# Changing side chains on a minibinder for a viral neck protein

The target is a neck protein, or possibly one domain of it, from a prokaryotic double-stranded DNA virus. Its binding site combines an exposed strand edge, neighboring loops and a helical surface rich in hydrophobic side chains. The structures and outcomes described here are all computed predictions, and none comes from an experiment.

Target sequence: MELTNLERYLESFGKYVVQQSKSNLTKAKKNVSKDLYNSIKYKIEFSNGEFSVDFYMRDYGTFVDKGVSGKSNIQEFVNYNNKKVESPYKYTTKGPPVDILSKWIKARGIKPTGFKRGRSTKTGQFISGFAYLISRKILREGIKSTSFFQRPLGLASRKFGVNILRALKEDVLTVFSKQIKTSVQ

Starting minibinder, 67 residues: MKEKFIFLVRYRVKVPKGIMILLQNMEILRSRIGNQVRYRVKFKFKLKGKKKNRKYIKLFRKLIRSA

In silico complex, binder last:
């Protein structure tokens, strides 16, 4: 492939965004099952005179990235341009289903610590009650944004743009050098 | 379901033979694929050069258009 330097820098761009996105998820403690974390991948595409870096992740990643507003709380995220904007997502009448939250609580092994005076100690009853309280809290407050993908992609797009052009320049110089070599004049 | 975001950038580099490579913007296209989403970051390059260097402009375009 004659575009070796360009491909190398596109690889670096993709790796950087994936690495930083995963790091941001870890910092935000969003890696309980690591389903989202493990789903984040990139692929480079060269097609029809266009170059792209494609990032893949679980479809729910956008809610973790941009957050979800609650009934009484507006959630904001830092977008690709490093500006705070309101989340396009909002809970209105119902929070996350309690049965899904119960499965999530069981999967995390989360036990309430030191706060539920007088509460039942039966694990099943306790988990259902805890899941309900979490669902009500999420409905009211929403889900806080992490901008885990917005921030690193925005930063990388600004950081790597010149380097990608310089890499393309070097590949072009290699091709022109071959053409000059075959020229009589 | 689909969204588009555009970075307005003005990066340029000079290449010998009076040719300039421009990157005017980068586009982020979001689309859904089953239980995943794809964020396609497109790099749109533009080429400017003098007519006397048409041979090298054609060569560069051929190199860039690899489809």

The binder's fourth strand pairs with the target strand running from Phe51 to Met57, while its other strands and its helix cover the surface alongside. Each variant is built on, and compared with, the template, meaning the best design so far. Changes are always made in the binder.

## Arginine 12 to glutamate, asparagine 35 to threonine

Arg12, on the second strand, only grazes target Leu165. Asn35, in a loop, forms a backbone hydrogen bond with target Asp59. Predicted binding is essentially unchanged, and the starting design remains the template. Thr35 keeps that bond, and its backbone also bonds to target Arg58. Glu12 stays peripheral, which may explain why the charge reversal is tolerated.

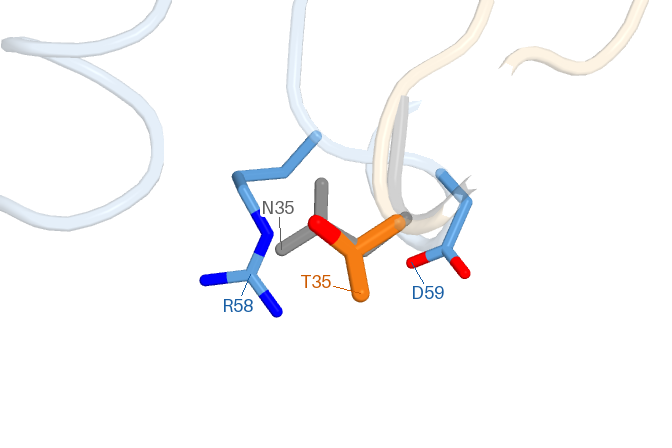
Asparagine 35 to threonine beside target Arg58 and Asp59, with the old side chain gray, the new one orange and target residues blue. Throughout, dashed lines are the polar contacts of just the one model drawn; the description keeps to bonds found in a majority of the models.

## Lysine 62 to arginine

Lys62 sits on the binder's helix without a lasting target contact. The prediction hardly moves, so the template stays. Arginine keeps the positive charge and likewise finds no steady partner.

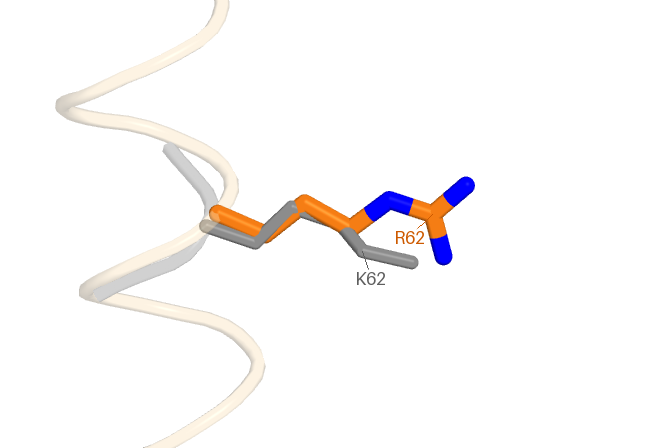
Lysine 62 to arginine, with no target residue near enough to draw.

## Phenylalanine 43 to asparagine

Phe43, on the fourth strand, nestles against target Leu10, Phe13 and Ile164, and its backbone pairs with target Phe51. The predicted loss is large, and the variant is discarded. No reliable bound arrangement emerges. A small polar amide is probably a poor substitute for a ring in this hydrophobic pocket.

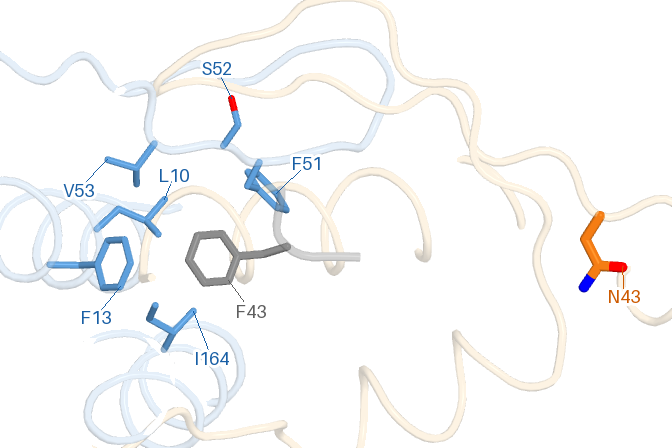
Phenylalanine 43 to asparagine, overlaid on the earlier pose among target Leu10, Phe13, Phe51 and Ile164.

## Isoleucine 21 to aspartate, arginine 65 to histidine

Ile21, on the third strand, rests against target Leu165 and Leu168, while helical Arg65 brushes target Asn48. Predicted binding is sharply reduced, and neither change is kept. The binder shifts, and Asp21 forms a salt bridge with target Lys66, which binder Glu3 gives up. His65 remains marginal. Placing a charge against leucines is the likelier cause, though it is not tested alone.

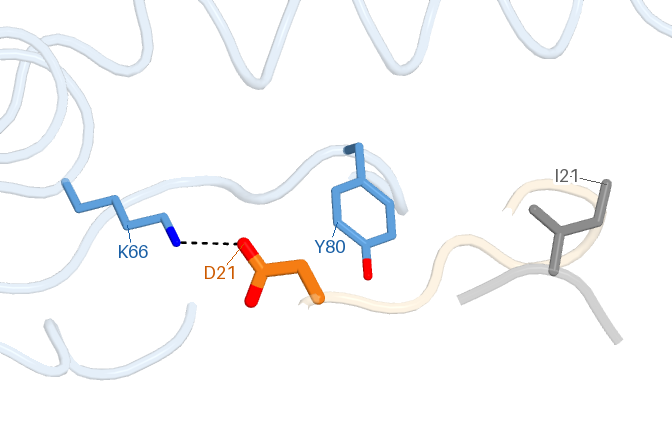
Isoleucine 21 to aspartate near target Lys66 and Tyr80, with the old binder overlaid on the new pose.

## Phenylalanine 5 to tryptophan, valine 13 to phenylalanine

Phe5, on the first strand, meets target Tyr80 and Asn81. Val13, on the second, meets target Leu165 and Lys169. The pair brings a predicted loss and is dropped. Trp5 hydrogen-bonds to Asn81 and reaches target Ser157 but leaves Tyr80. Binder Phe13 retains only Lys169, and binder Lys14 loses its backbone bond to that residue. Either larger ring could be disturbing the fit.

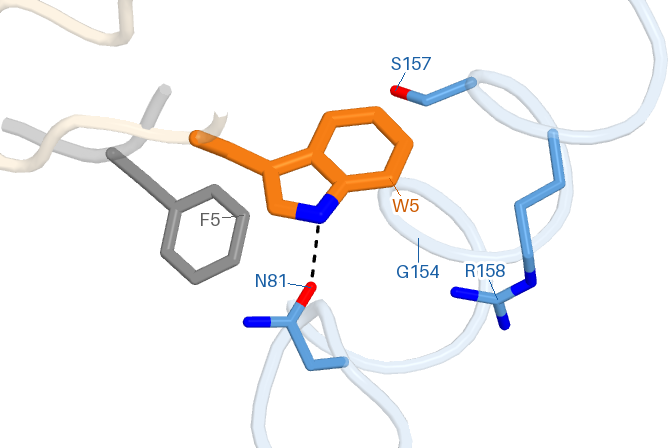
Phenylalanine 5 to tryptophan near target Asn81 and Ser157, with the old binder overlaid on the new pose.

## Valine 37 to isoleucine, phenylalanine 60 to tyrosine

Val37, on the fourth strand, pairs with the backbone of target Met57 and touches target Asp59. Helical Phe60 contacts target Leu168 and Val172. Predicted binding is improved, and this variant becomes the template. Ile37 keeps valine's contacts and extends to target Thr62, while Tyr60 retains only Val172. Binder Arg30 also gains a hydrogen bond to Thr62. Isoleucine's extra carbon may fill spare room, but the credit cannot be divided between the changes.

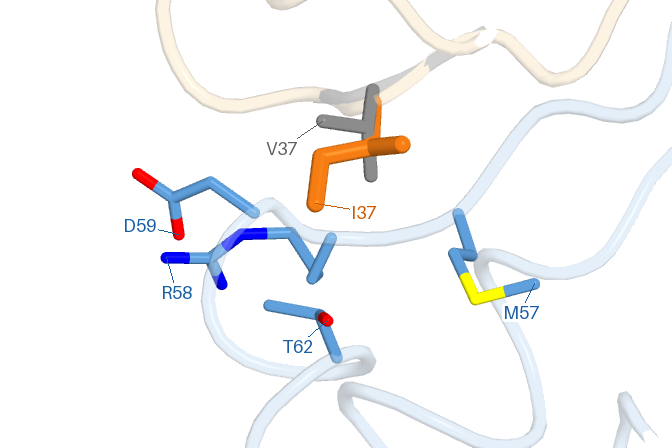
Valine 37 to isoleucine beside target Met57, Asp59 and Thr62.

## Valine 13 to phenylalanine, lysine 17 to isoleucine

Val13 lies against target Leu165 and Lys169, and Lys17, in a loop, skims target Ile180. A large predicted loss rules this variant out. Binder Phe13 adds target Arg166 and Ile17 reaches target Phe176, but binder Ile19 leaves Phe176 and the Lys14 backbone bond disappears. The new contacts seem to come at the expense of existing ones.

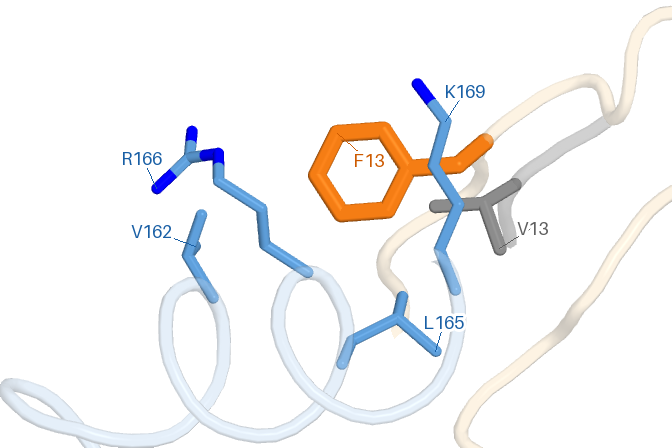
Valine 13 to phenylalanine among target Val162, Leu165, Arg166 and Lys169.

## Valine 13 to phenylalanine

Here Val13, the neighbor of target Leu165 and Lys169, changes alone. Predicted binding is reduced, and the template stands. The ring trades Leu165 for target Leu173, binder Pro16 loses its own contact with Leu173, and the Lys14 backbone bond is lost again. On this template, the extra bulk appears to unsettle the second strand.

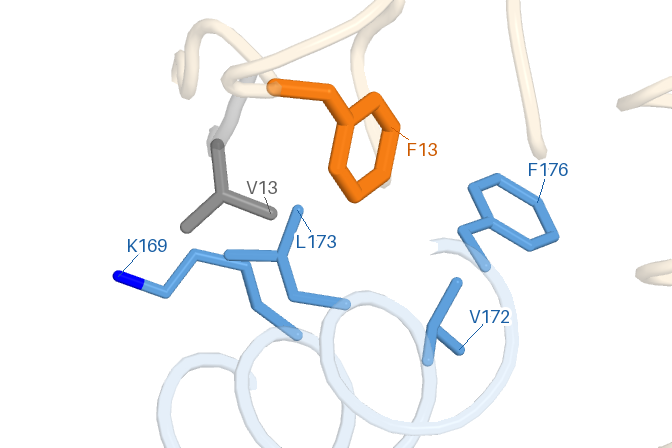
Valine 13 to phenylalanine near target Lys169 and Leu173, with the old binder overlaid on the new pose.

## Asparagine 35 to serine

In the current template, the backbone of Asn35 bonds to target Arg58 and Asp59. Serine gives a predicted loss and is not adopted. Those bonds survive, although distant contacts slip, including binder Val15 with target Phe176. Since threonine was tolerated earlier, the local chemistry offers no clear explanation.

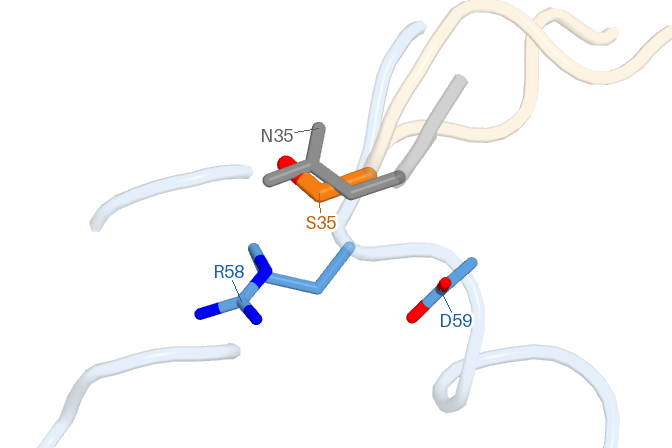
Asparagine 35 to serine beside target Arg58 and Asp59.

## Leucine 23 to isoleucine

Leu23, on the third strand, covers target Gly161 and Leu165. Predicted binding falls, so leucine stays. Ile23 holds Leu165 but misses Gly161, and binder Val15 and Ile19 part from target Phe176. Glycine leaves a hollow on a helix surface, which leucine, branching farther from the backbone, may fill better.

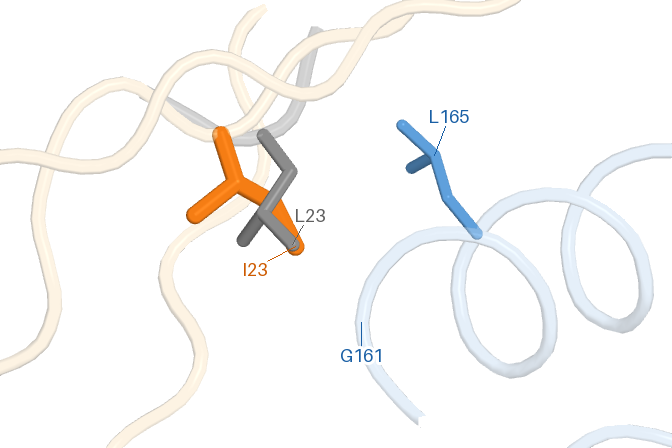
Leucine 23 to isoleucine facing target Gly161 and Leu165.

## Valine 9 to asparagine, valine 13 to phenylalanine

Val9 occupies a loop with no persistent target partner, while Val13 touches target Leu165 and Lys169. The result is a steep predicted loss, and both changes are rejected. Asn9 finds no partner, and binder Phe13 merely keeps valine's. Binder Phe5 and Phe7 lose target Asn81 and Ser157, respectively, so an altered loop might be displacing the first strand.

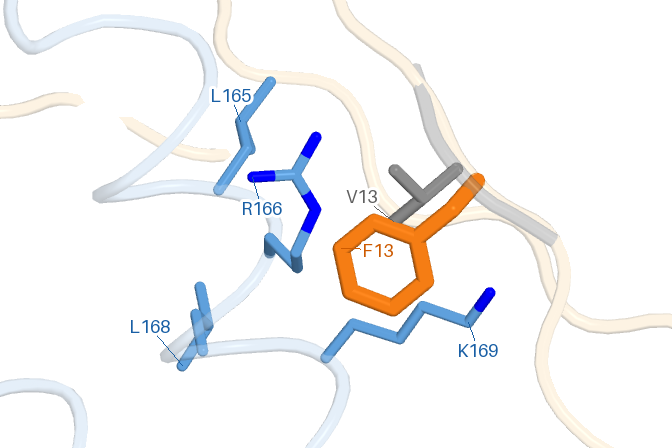
Valine 13 to phenylalanine beside target Leu165, Arg166 and Lys169.

## Asparagine 35 to glutamine, arginine 38 to tyrosine

Asn35 bonds through its backbone to target Arg58 and Asp59, and Arg38, on the fourth strand, lies across target Asp54 and Tyr56. Predicted binding drops greatly, leaving the template in place. Gln35 adds a hydrogen bond to Arg58, but Tyr38 keeps only Tyr56. Losing a partner for the acidic Asp54 may contribute, though neither change is isolated.

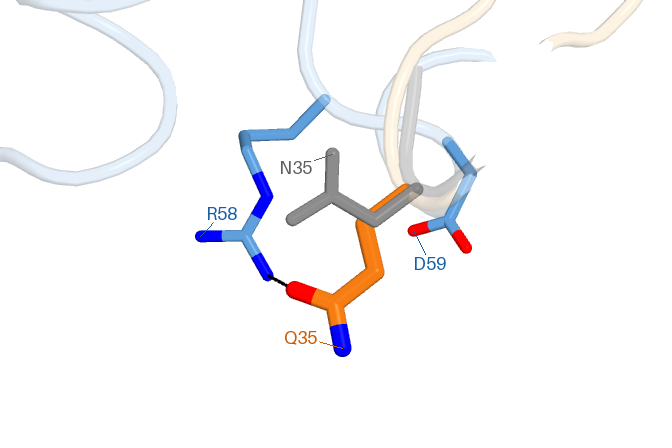
Asparagine 35 to glutamine beside target Arg58 and Asp59.

## Isoleucine 28 to proline, isoleucine 33 to lysine

Both residues belong to the third strand, where Ile28 contacts target Tyr80 and Leu153 and Ile33 just reaches target Tyr56. This variant is set aside after a large predicted loss. Neither replacement holds a target contact. Proline is the stronger suspect, because it gives up hydrophobic packing and lacks the backbone NH that strands use to pair.

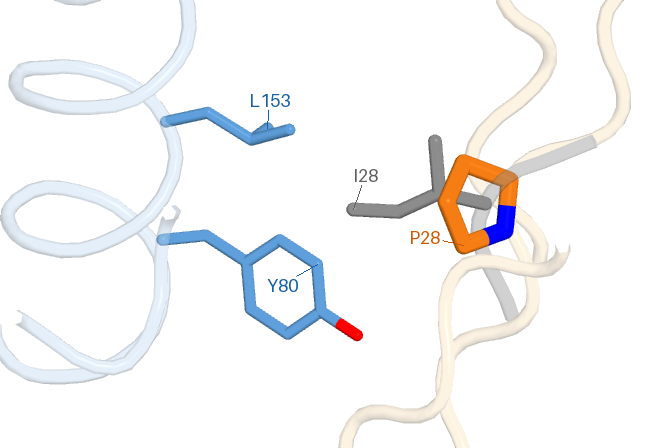
Isoleucine 28 to proline near target Tyr80 and Leu153.

## Glutamate 27 to aspartate

Glu27, also on the third strand, has no regular contact with the target. Predicted binding is reduced, and glutamate is retained. Asp27 makes no steady contact either, so the interface does not directly explain the result. Aspartate's weaker preference for strands is one possibility.

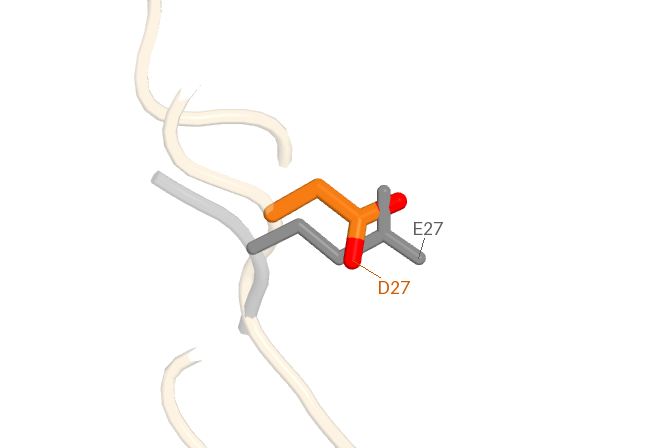
Glutamate 27 to aspartate, with no target residue within drawing range.

## Arginine 38 to histidine

Arg38 spans target Asp54 and Tyr56. With histidine, predicted binding is about level, and the template is unaltered. His38 keeps both partners and hydrogen-bonds to Asp54, suggesting that a polar ring can do arginine's job here.

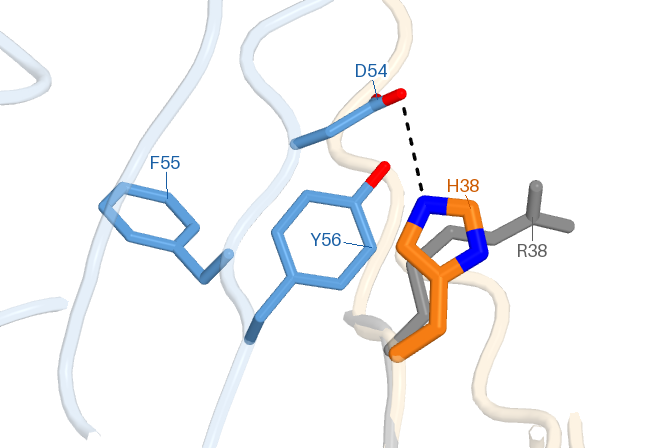
Arginine 38 to histidine beside target Asp54 and Tyr56.

## Valine 41 to isoleucine, phenylalanine 43 to asparagine

Val41, on the fourth strand, pairs with the backbone of target Val53 and contacts target Phe13, Phe55 and Leu153. Phe43 fills the adjoining pocket at target Leu10, Phe13 and Ile164. The predicted loss is severe, and the pair is abandoned. Again the binder has no dependable placement. Asn43 did this alone, so little can be learned about Ile41.

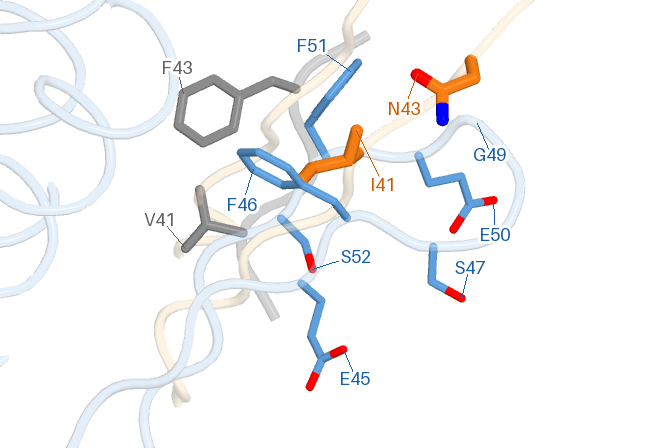
Valine 41 to isoleucine and phenylalanine 43 to asparagine, overlaid on the earlier pose near target Phe46, Glu50, Phe51 and Ser52.

## Proline 16 to lysine

Pro16, at the end of the second strand, leans on target Leu173. The change yields a predicted gain and enters the template. Lys16 has no steady partner, and binder Ile19 loses target Phe176, so contacts do not account for the gain. Removing proline's rigid ring may let the strand relax.

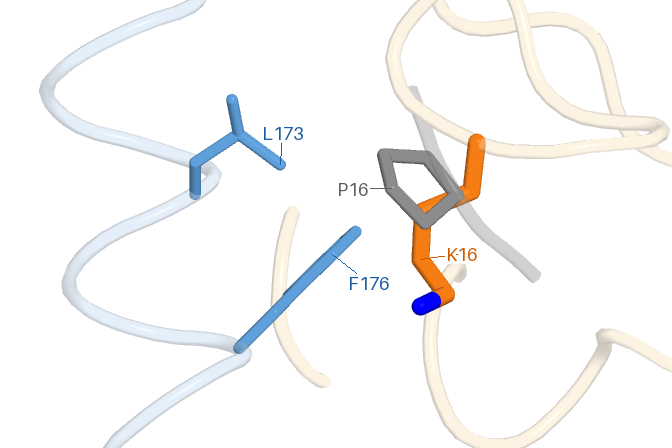
Proline 16 to lysine near target Leu173 and Phe176.

## Phenylalanine 7 to leucine, valine 13 to phenylalanine

Phe7, on the first strand, touches target Tyr80, Gly154 and Ser157, while Val13 still meets target Leu165 and Lys169. Predicted binding is improved, and both changes are carried forward. Leu7 keeps Tyr80 and Ser157. Binder Phe13 now spans target Val162, Leu165, Arg166 and Lys169, with the Lys14 backbone bond intact. The smaller Leu7, the earlier removal of Pro16, or both may let the ring settle, but no variant separates these possibilities.

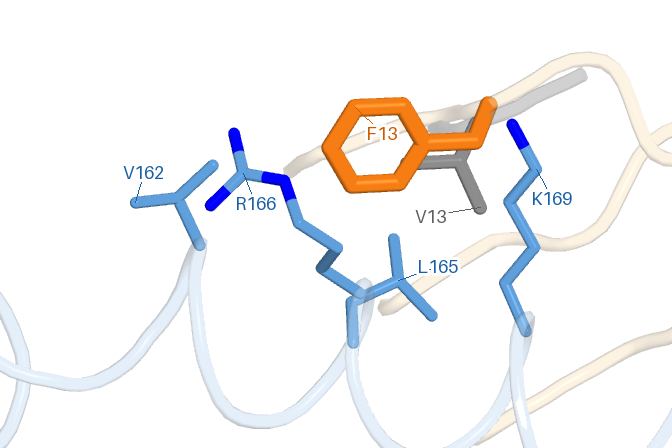
Valine 13 to phenylalanine against target Val162, Leu165, Arg166 and Lys169.

## The resulting design

This last variant is the best overall, with a confidently modelled interface and a large predicted gain over the start. It carries Leu7, Phe13, Lys16, Ile37 and Tyr60.

Final sequence: MKEKFILLVRYRFKVKKGIMILLQNMEILRSRIGNQIRYRVKFKFKLKGKKKNRKYIKLYRKLIRSA

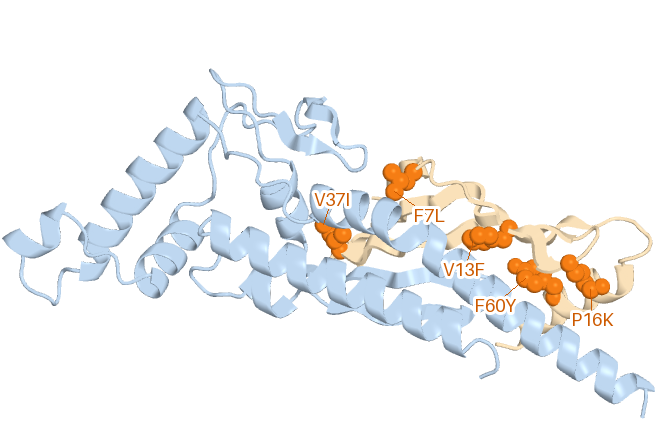
The final complex, with the target pale blue, the binder pale orange and side chains that differ from the start as orange spheres.

## What this target wants from a binder

The predictions favor a strand whose backbone, at binder positions 37, 39, 41 and 43, pairs with the target's exposed edge. The clearest side-chain preference is a large hydrophobic residue at 43, facing target Leu10, Phe13 and Ile164. On the strand's other face, arginine or histidine at 38 suits target Asp54.

Along the target's helical surface, the models favor hydrophobic residues at binder positions 21 and 28, and leucine over isoleucine at 23. Binder Phe45, Leu59 and Leu63 extend this packing, though they are never varied. Ile37 and Tyr60 are supported as a pair. Phenylalanine at 13 is favored only in the company of Leu7 and Lys16, so a change that fails on one template can merit another try.

The predictions argue against polar or charged residues in the hydrophobic patches, proline at 16 and probably 28, and added bulk that costs the backbone bond from binder Lys14 to target Lys169. Even conservative swaps, such as aspartate at 27 or serine at 35, can lower predicted binding without any change in their own contacts.